Biochemist: The target is a ribosome-associated protein from Cellvibrionales, possibly just one domain of it. The binder is a 64-residue miniprotein.

Target: MLEKPSKTSVKNEMRRLRDLGKTLISLTDGTLKKINLPDHIYVSIQLAKKMSSDEAKRRQISFLGKQLRDMEDSDVLRIIKRISSAHGRPNYKLNEVYSWQKKLLLGDINALEEFVTQYPNTDRQKLKNLQRAVFRTRNECNKPKAKKKLFEYITHLVVESSIHS

Starting binder: SDSDDSSLSLKQSLGFAMLNAAKDAADAEESGSSELEEIIAELFEMYSPREVISHAIDGLRALV

The two are predicted to dock like this:
């Protein structure tokens, strides 16, 4: 049985799509041409850029958000990728984060100590509790949630460390 | 903290991970890299496509 989306979840999704629309409107025409947007999206952005009335611009941004919602998820991701590429490389280590999660979940007895040694800001007890939560989860529906919490904590520590390098 | 969007460092970390997942998915489709496909498949097991888009937008706003 499919889970019903909440009013808050739908509202947050539309707000984020409007935020993407605002980002597109803030880009220079040179950058927008490099993104190779569908024509109807490009026209909507140019109309919003020309509007002087705050109320008119808000309505155009809302319309742009709906246009982005109606696109396939892969096409929206491609747009986001192209904007990101125009502004530089993200500072992240996804394969390193995944490698650490894999080591911790395979029961490597030394993996926790190795992680804490490399990332000294780690709360050892929190990491141990997150690891245990994955092993203790008997419900297959809840195991992805436990993996997600562990992944997010490791990501936070790895990315925090890279800011100082 | 971990529980809402007020934690800028965690939000940025997840956002950057999702931006690279989107890039890697597009590159894997063209190049056929199986290692990256495995990493992306694990990520999409933990997050729905709509969650990936939402986090990627958050990361993008921190970049722009």
């Amino acid at each position: 049985m499919l889970e019903k989306p909440s009013k808050t979840s739908v509202k947050n999704e539309m707000r984020r799509l409007r935020d993407l629309g605002k980002t597109l409107i803030s880009l220079t025409d040179g950058t927008l041409k490099k993104i190779n947007l569908p024509d109807h999206i490009y026209v909507s952005i140019q109309l919003a850029k020309k509007m002087s009335s705050d109320e008119a611009k808000r309505r155009q941004i809302s319309f742009l958000g709906k246009q982005l919602r109606d696109m396939e998820d892969s096409d929206v991701l491609r747009i986001i990728k192209r904007i990101s590429s125009a502004h530089g490389r993200p500072n992240y280590k996804l394969n390193e984060v995944y490698s650490w999660q894999k080591k911790l979940l395979l029961g490597d007895i030394n993996a926790l100590e190795e992680f804490v040694t490399q990332y000294p800001n780690t709360d050892r007890q929190k990491l141990k509790n997150l690891q245990r939560a994955v092993f203790r989860t008997r419900n297959e529906c809840n195991k992805p949630k436990a993996k997600k919490k562990l992944f997010e904590y490791i990501t936070h520590l790895v990315v925090e460390s890279s800011i100082h390098s | 903290s971990d529980s809402d969007d007020s934690s800028l460092s965690l939000k940025q970390s997840l956002g950057f991970a999702m931006l690279n997942a989107a890039k890697d998915a597009a590159d894997a489709e063209e190049s056929g890299s199986s290692e990256l496909e495995e990493i992306i498949a694990e990520l999409f097991e933990m997050y729905s496509p709509r969650e990936v888009i939402s986090h990627a937008i958050d990361g993008l706003r921190a970049l722009v």

Where does it sit?

Structural biologist: Its three helices meet several target helices and the target loop from Pro90 to Lys93. All the complexes are models, so every binding outcome is predicted rather than measured. Each step mutates the parent, the best binder so far.

Biochemist: What does p.Ser9Glu/p.Arg50Ser do?

Structural biologist: Ser9 grazes target His156, and Arg50 forms a salt bridge with target Glu13. Predicted binding is unchanged, so the parent stays. Both new residues only brush those partners, suggesting the bridge is dispensable here.

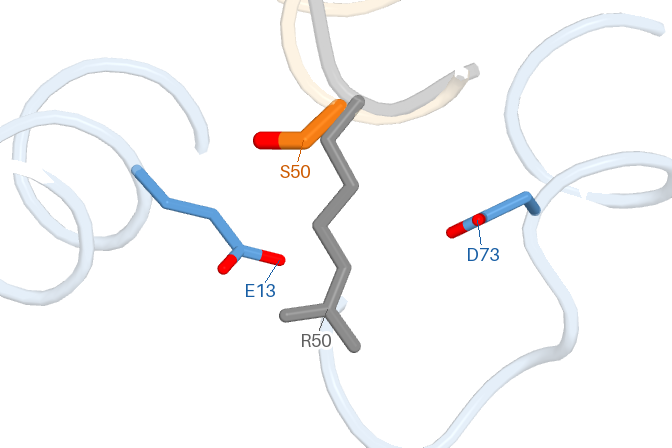
Binder p.Arg50Ser near target Glu13 and Asp73, with the old side chain gray, the new orange and target residues blue. Here and below, any dashes link polar atoms that lie close in one sampled model; only those that persist from model to model count as bonds in the text.

Biochemist: And p.Ile57Met/p.Leu63Ile?

Structural biologist: In helix 3, Ile57 rests against target Arg16 and Leu20, and Leu63 against target Ser84 and His87. The pair is predicted to be tolerated, but isn't kept. Met57 adds target Ile80 and Ile63 adds target Arg89, apparently exchanging one adequate hydrophobic fit for another.

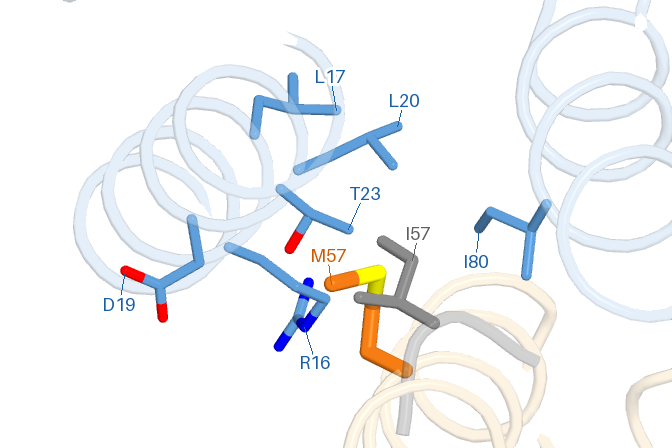
Binder p.Ile57Met amid target Arg16, Leu20 and Ile80.

Biochemist: What about p.Glu42Asp/p.Leu43Ile?

Structural biologist: These helix 2 residues lie against target Tyr98 and Phe151, respectively. The variant is predicted to bind better and becomes the parent. The shorter Asp42 hydrogen-bonds to Tyr98, while Ile43 touches target Leu94 as well as Phe151. Either could supply the gain.

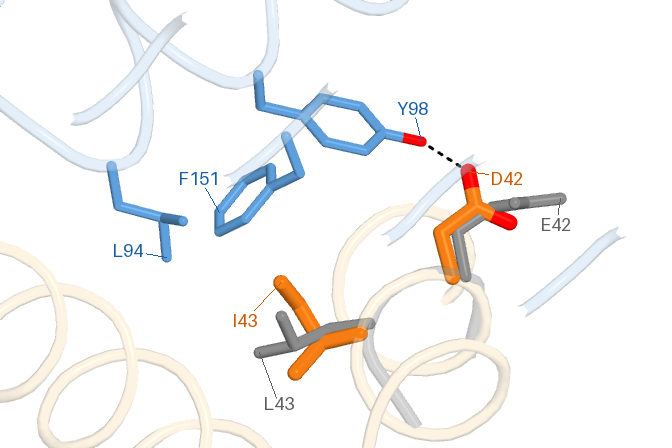
Binder p.Glu42Asp/p.Leu43Ile with target Leu94, Tyr98 and Phe151.

Biochemist: How does p.Ala17Lys/p.Glu51Pro fare?

Structural biologist: Ala17 has no steady target contact, while Glu51 pairs with target Lys148. Predicted binding is greatly reduced, and no reliable pose emerges. Proline removes the charge and may distort helix 3, or lysine may not fit where alanine did.

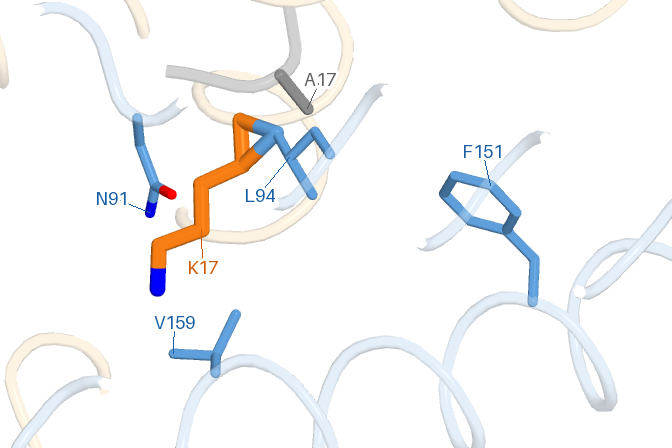
Binder p.Ala17Lys near target Leu94, Phe151 and Val159.

Biochemist: And p.Leu8Tyr/p.Met18Arg/p.Ala22Arg/p.Met46Arg?

Structural biologist: On the target, Leu8 contacts Ile163, Met18 skims Phe151, Ala22 meets Leu77, and Met46 lies along Lys147, Lys148 and Phe151. This set is predicted to be severely damaging. Its placement is uncertain, but three arginines facing hydrophobic or positive surfaces are plausible culprits.

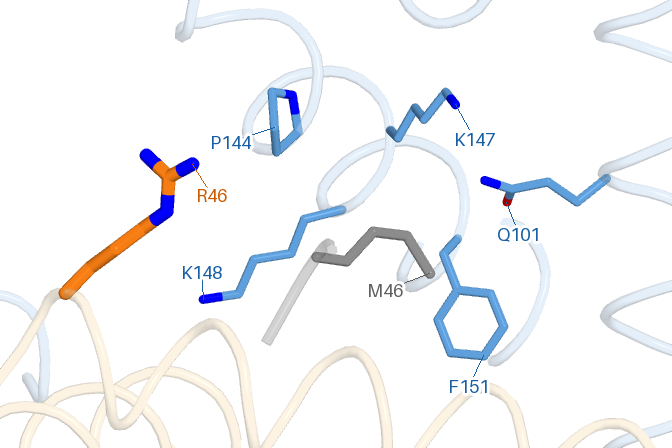
Binder p.Met46Arg, overlaid on the parent's pose, near target Lys147, Lys148 and Phe151.

Biochemist: What happens with p.Leu10Val/p.Ala56Leu?

Structural biologist: Leu10 touches target His156, and Ala56 sits against target Ile80. The variant is predicted to bind worse and has no dependable pose. Leucine may crowd Ile80, although valine's weaker preference for helices could also matter.

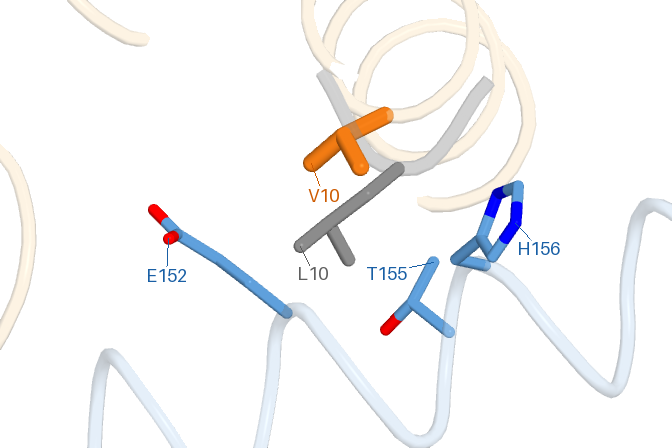
Binder p.Leu10Val near target Glu152, Thr155 and His156.

Biochemist: And p.Arg61Lys/p.Leu63Ile?

Structural biologist: Arg61 bridges to target Asp19, close to the like-charged target Arg15. Leu63 contacts target Ser84, His87 and Arg89. Together the mutations are predicted to impair binding, leaving the pose unresolved. Both are conservative and Ile63 was tolerated earlier, so the cause is unclear.

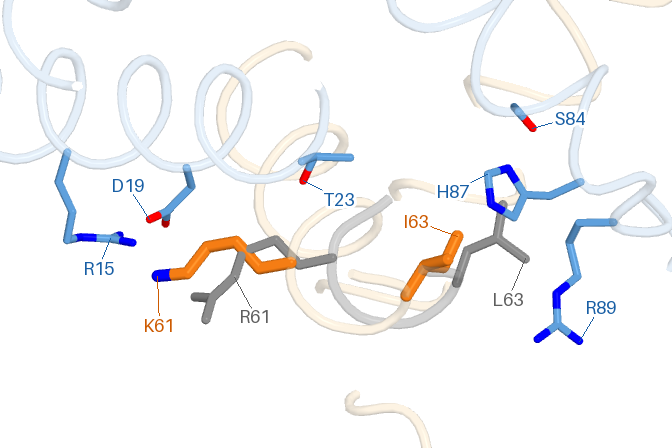
Binder p.Arg61Lys/p.Leu63Ile, overlaid on the parent's pose, with target Asp19, Ser84 and His87.

Biochemist: What of p.Asn20Glu/p.Lys23Ile?

Structural biologist: In helix 1, Asn20 has no consistent partner in this parent, and Lys23 lies against target Lys81. Predicted binding is improved, and both mutations carry forward. Glu20 hydrogen-bonds to the backbone of target Tyr92, Lys93 and Leu94, probably anchoring that stretch. Ile23 packs against target Lys81, Ser84, Arg89 and Pro90, and removing its predecessor's charge may ease repulsion.

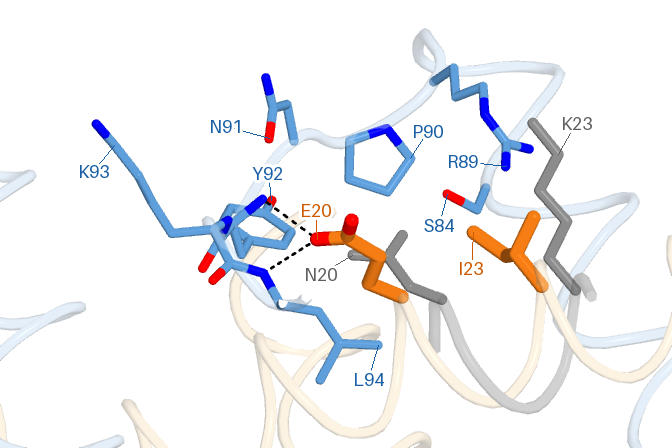
Binder p.Asn20Glu/p.Lys23Ile along target Ser84 and Arg89 through Leu94.

Biochemist: How about p.Asp2Asn/p.Phe16Leu/p.Glu20Pro/p.Asp27Asn?

Structural biologist: Asp2 has no steady partner, Phe16 contacts target Tyr92 and Val159, Glu20 makes those backbone bonds, and Asp27 pairs with target Lys81 and Arg89. The combination is predicted to be damaging. Leu16 makes only glancing contacts, Pro20 loses the hydrogen bonds and Asn27 the salt bridges. Those polar losses, or proline straining the helix, probably explain it.

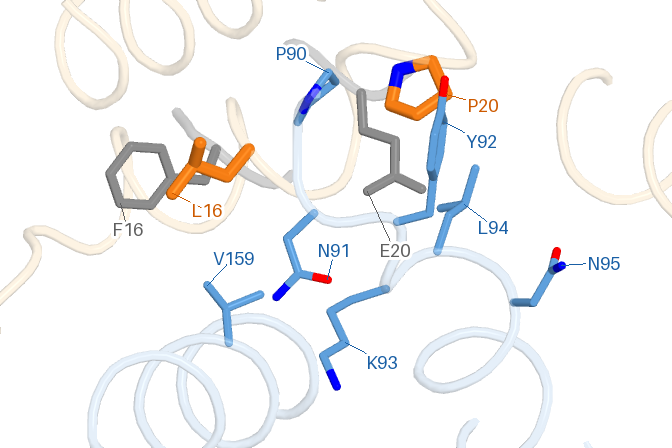
Binder p.Phe16Leu/p.Glu20Pro near target Pro90 through Asn95, and Val159.

Biochemist: And p.Asp24His/p.Arg61Lys?

Structural biologist: Asp24 forms a salt bridge with target Arg89, and Arg61 with target Asp19. This pair is predicted to be advantageous and is kept. Lys61 preserves its bridge, whereas His24 hardly reaches Arg89, which doesn't explain the gain. Added packing elsewhere, including binder Ala26 against target Leu77, may contribute. Lys61 evidently isn't harmful in every setting.

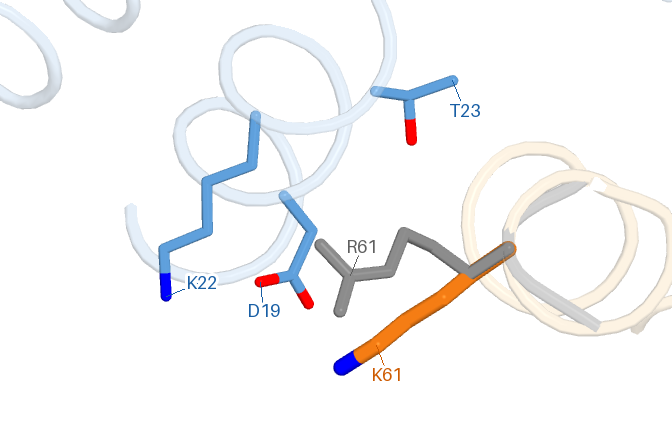
Binder p.Arg61Lys beside target Asp19, Lys22 and Thr23.

Biochemist: What does p.Leu10Lys/p.Ser13Arg/p.Ile23Leu/p.Ser54Arg do?

Structural biologist: On the target, Leu10 touches Glu152 and His156, Ser13 touches Thr155 and Val159, Ile23 spans Lys81, Ser84, Arg89 and Pro90, and Ser54 meets Arg16. The variant is predicted to bind far worse. Arg13 gains a hydrogen bond to His156, but Lys10 disengages, Leu23 keeps only Lys81 and Pro90, and Arg54 confronts Arg16. Repulsion and lost packing likely outweigh the new bond.

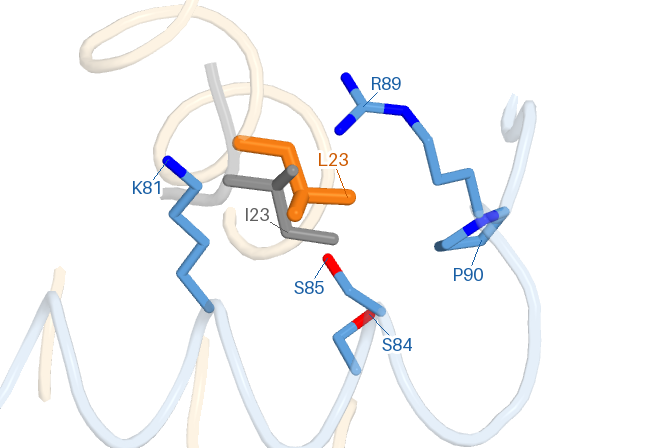
Binder p.Ile23Leu near target Lys81, Ser84, Arg89 and Pro90.

Biochemist: And p.Asp4Glu/p.Leu10Glu/p.Ala26Val/p.Ser54Leu?

Structural biologist: Asp4 has no stable contact, and Ala26 touches target Leu77 and Lys81. Leu10 and Ser54 sit as before. The set is predicted to improve binding, giving a new parent. Glu4 stays free and Glu10 retains target His156. Val26 adds target Arg78, and Leu54 packs against target Glu13 and Arg16. Larger hydrophobic groups covering the carbon stems of charged residues may help, though no mutation is isolated.

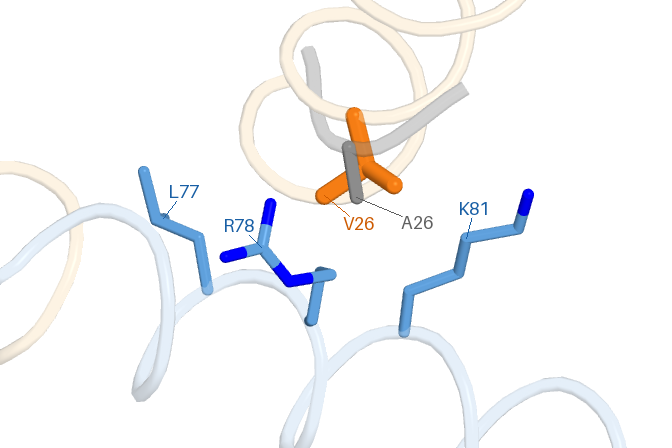
Binder p.Ala26Val against target Leu77, Arg78 and Lys81.

Biochemist: What about p.Glu29Asp/p.Ile39Arg?

Structural biologist: Glu29 pairs with target Arg78, and Ile39 leans on target Tyr98. Predicted binding is sharply reduced. Asp29 loses the bridge, presumably through shorter reach. Arg39 keeps Tyr98 and hydrogen-bonds to target Asn95, but its charge may be unwelcome there.

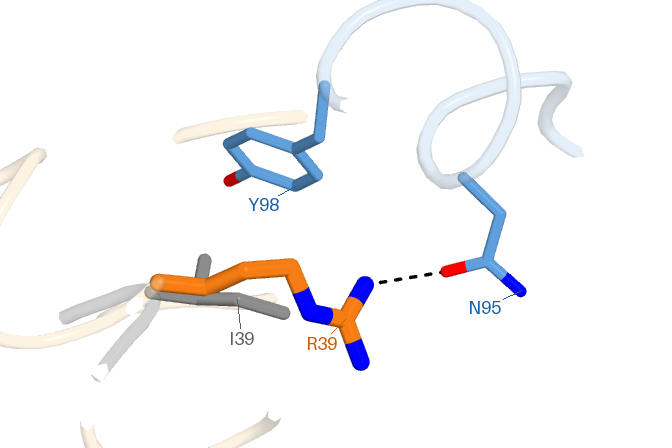
Binder p.Ile39Arg with target Asn95 and Tyr98.

Biochemist: And p.Phe16Leu/p.Ile39Met?

Structural biologist: Phe16 now contacts target Tyr92, Val159 and Ile163, while Ile39 rests on Tyr98. The variant is predicted to bind about as well, and the parent stands. Leu16 gives up Val159, and Met39 adds target Leu94 and Asn95. Both sites seem to accept other hydrophobic shapes, so Leu16 is a less likely cause of the earlier drop.

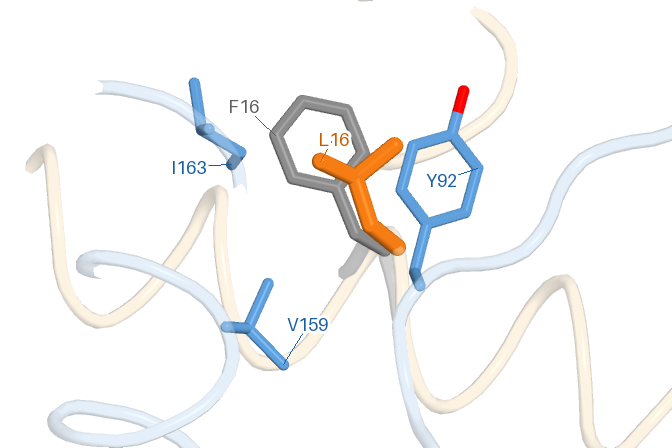
Binder p.Phe16Leu among target Tyr92, Val159 and Ile163.

Biochemist: How does p.Tyr47Phe/p.Val64Leu fare?

Structural biologist: Tyr47, in a loop, packs against target Lys148, Phe151 and Glu152, hydrogen-bonding to the glutamate. Terminal Val64 touches target Thr23 and His87. Predicted binding is unchanged, and neither mutation is adopted. Phe47 keeps the packing without the bond, and Leu64 retains only His87. The ring probably matters more than its hydroxyl.

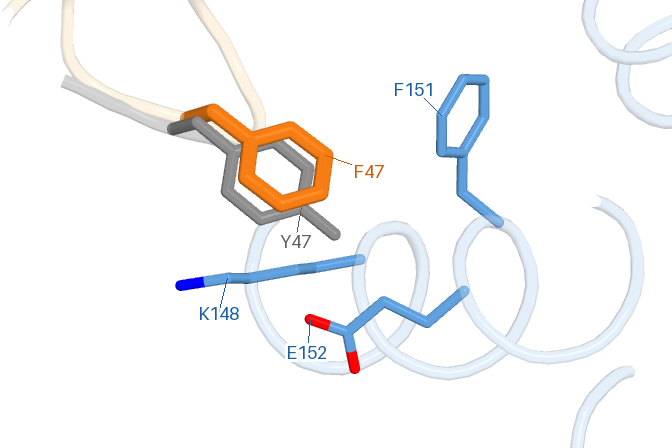
Binder p.Tyr47Phe beside target Lys148, Phe151 and Glu152.

Biochemist: And p.Glu30Arg/p.Glu45Met?

Structural biologist: Glu30 pairs with target Lys81. Glu45 pairs with target Lys147 and touches target Pro144. These mutations are predicted to impair binding. Both bridges vanish, Arg30 approaches target Arg82, and Met45 just grazes Pro144. The likely cost is lost charge complementarity.

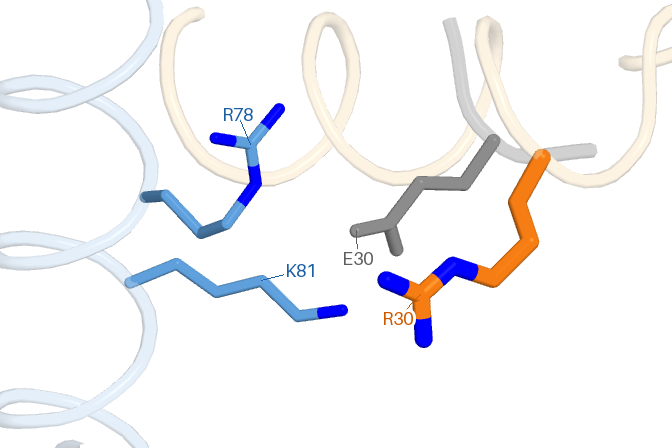
Binder p.Glu30Arg near target Arg78 and Lys81.

Biochemist: Which design comes out best?

Structural biologist: The one carrying p.Asp4Glu/p.Leu10Glu/p.Asn20Glu/p.Lys23Ile/p.Asp24His/p.Ala26Val/p.Glu42Asp/p.Leu43Ile/p.Ser54Leu/p.Arg61Lys. It is predicted to bind far better than the start, with a confidently modeled interface.

Final binder: SDSEDSSLSEKQSLGFAMLEAAIHAVDAEESGSSELEEIIADIFEMYSPREVILHAIDGLKALV

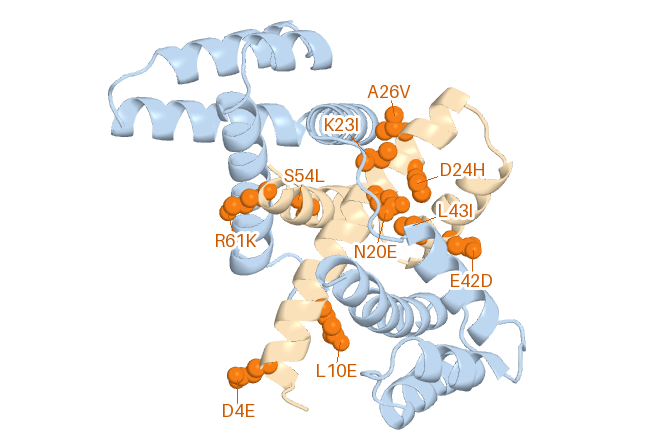
The final complex, with the target pale blue, the binder pale orange and side chains that differ from the start as orange spheres.

Biochemist: So what does this target want?

Structural biologist: The predictions favor acidic binder residues facing its positive ones: Asp27 and Glu30 at Lys81, Glu29 at Arg78, Glu45 at Lys147, Glu51 at Lys148 and Asp58 at Arg16. They also favor binder Glu20 bonding to the backbone of target residues 92 to 94, Asp42 at target Tyr98, and a positive residue 61 at target Asp19.

Hydrophobic packing comes from binder positions 16, 23, 26, 39, 46, 54 and 57, with a ring at 47 and Ile53, Ala56 and Leu60 around target Ile80. Avoid prolines in the binder's helices, bulk at 56, and arginines facing positive or hydrophobic patches. Because every step combines mutations, these position-by-position preferences remain inferences.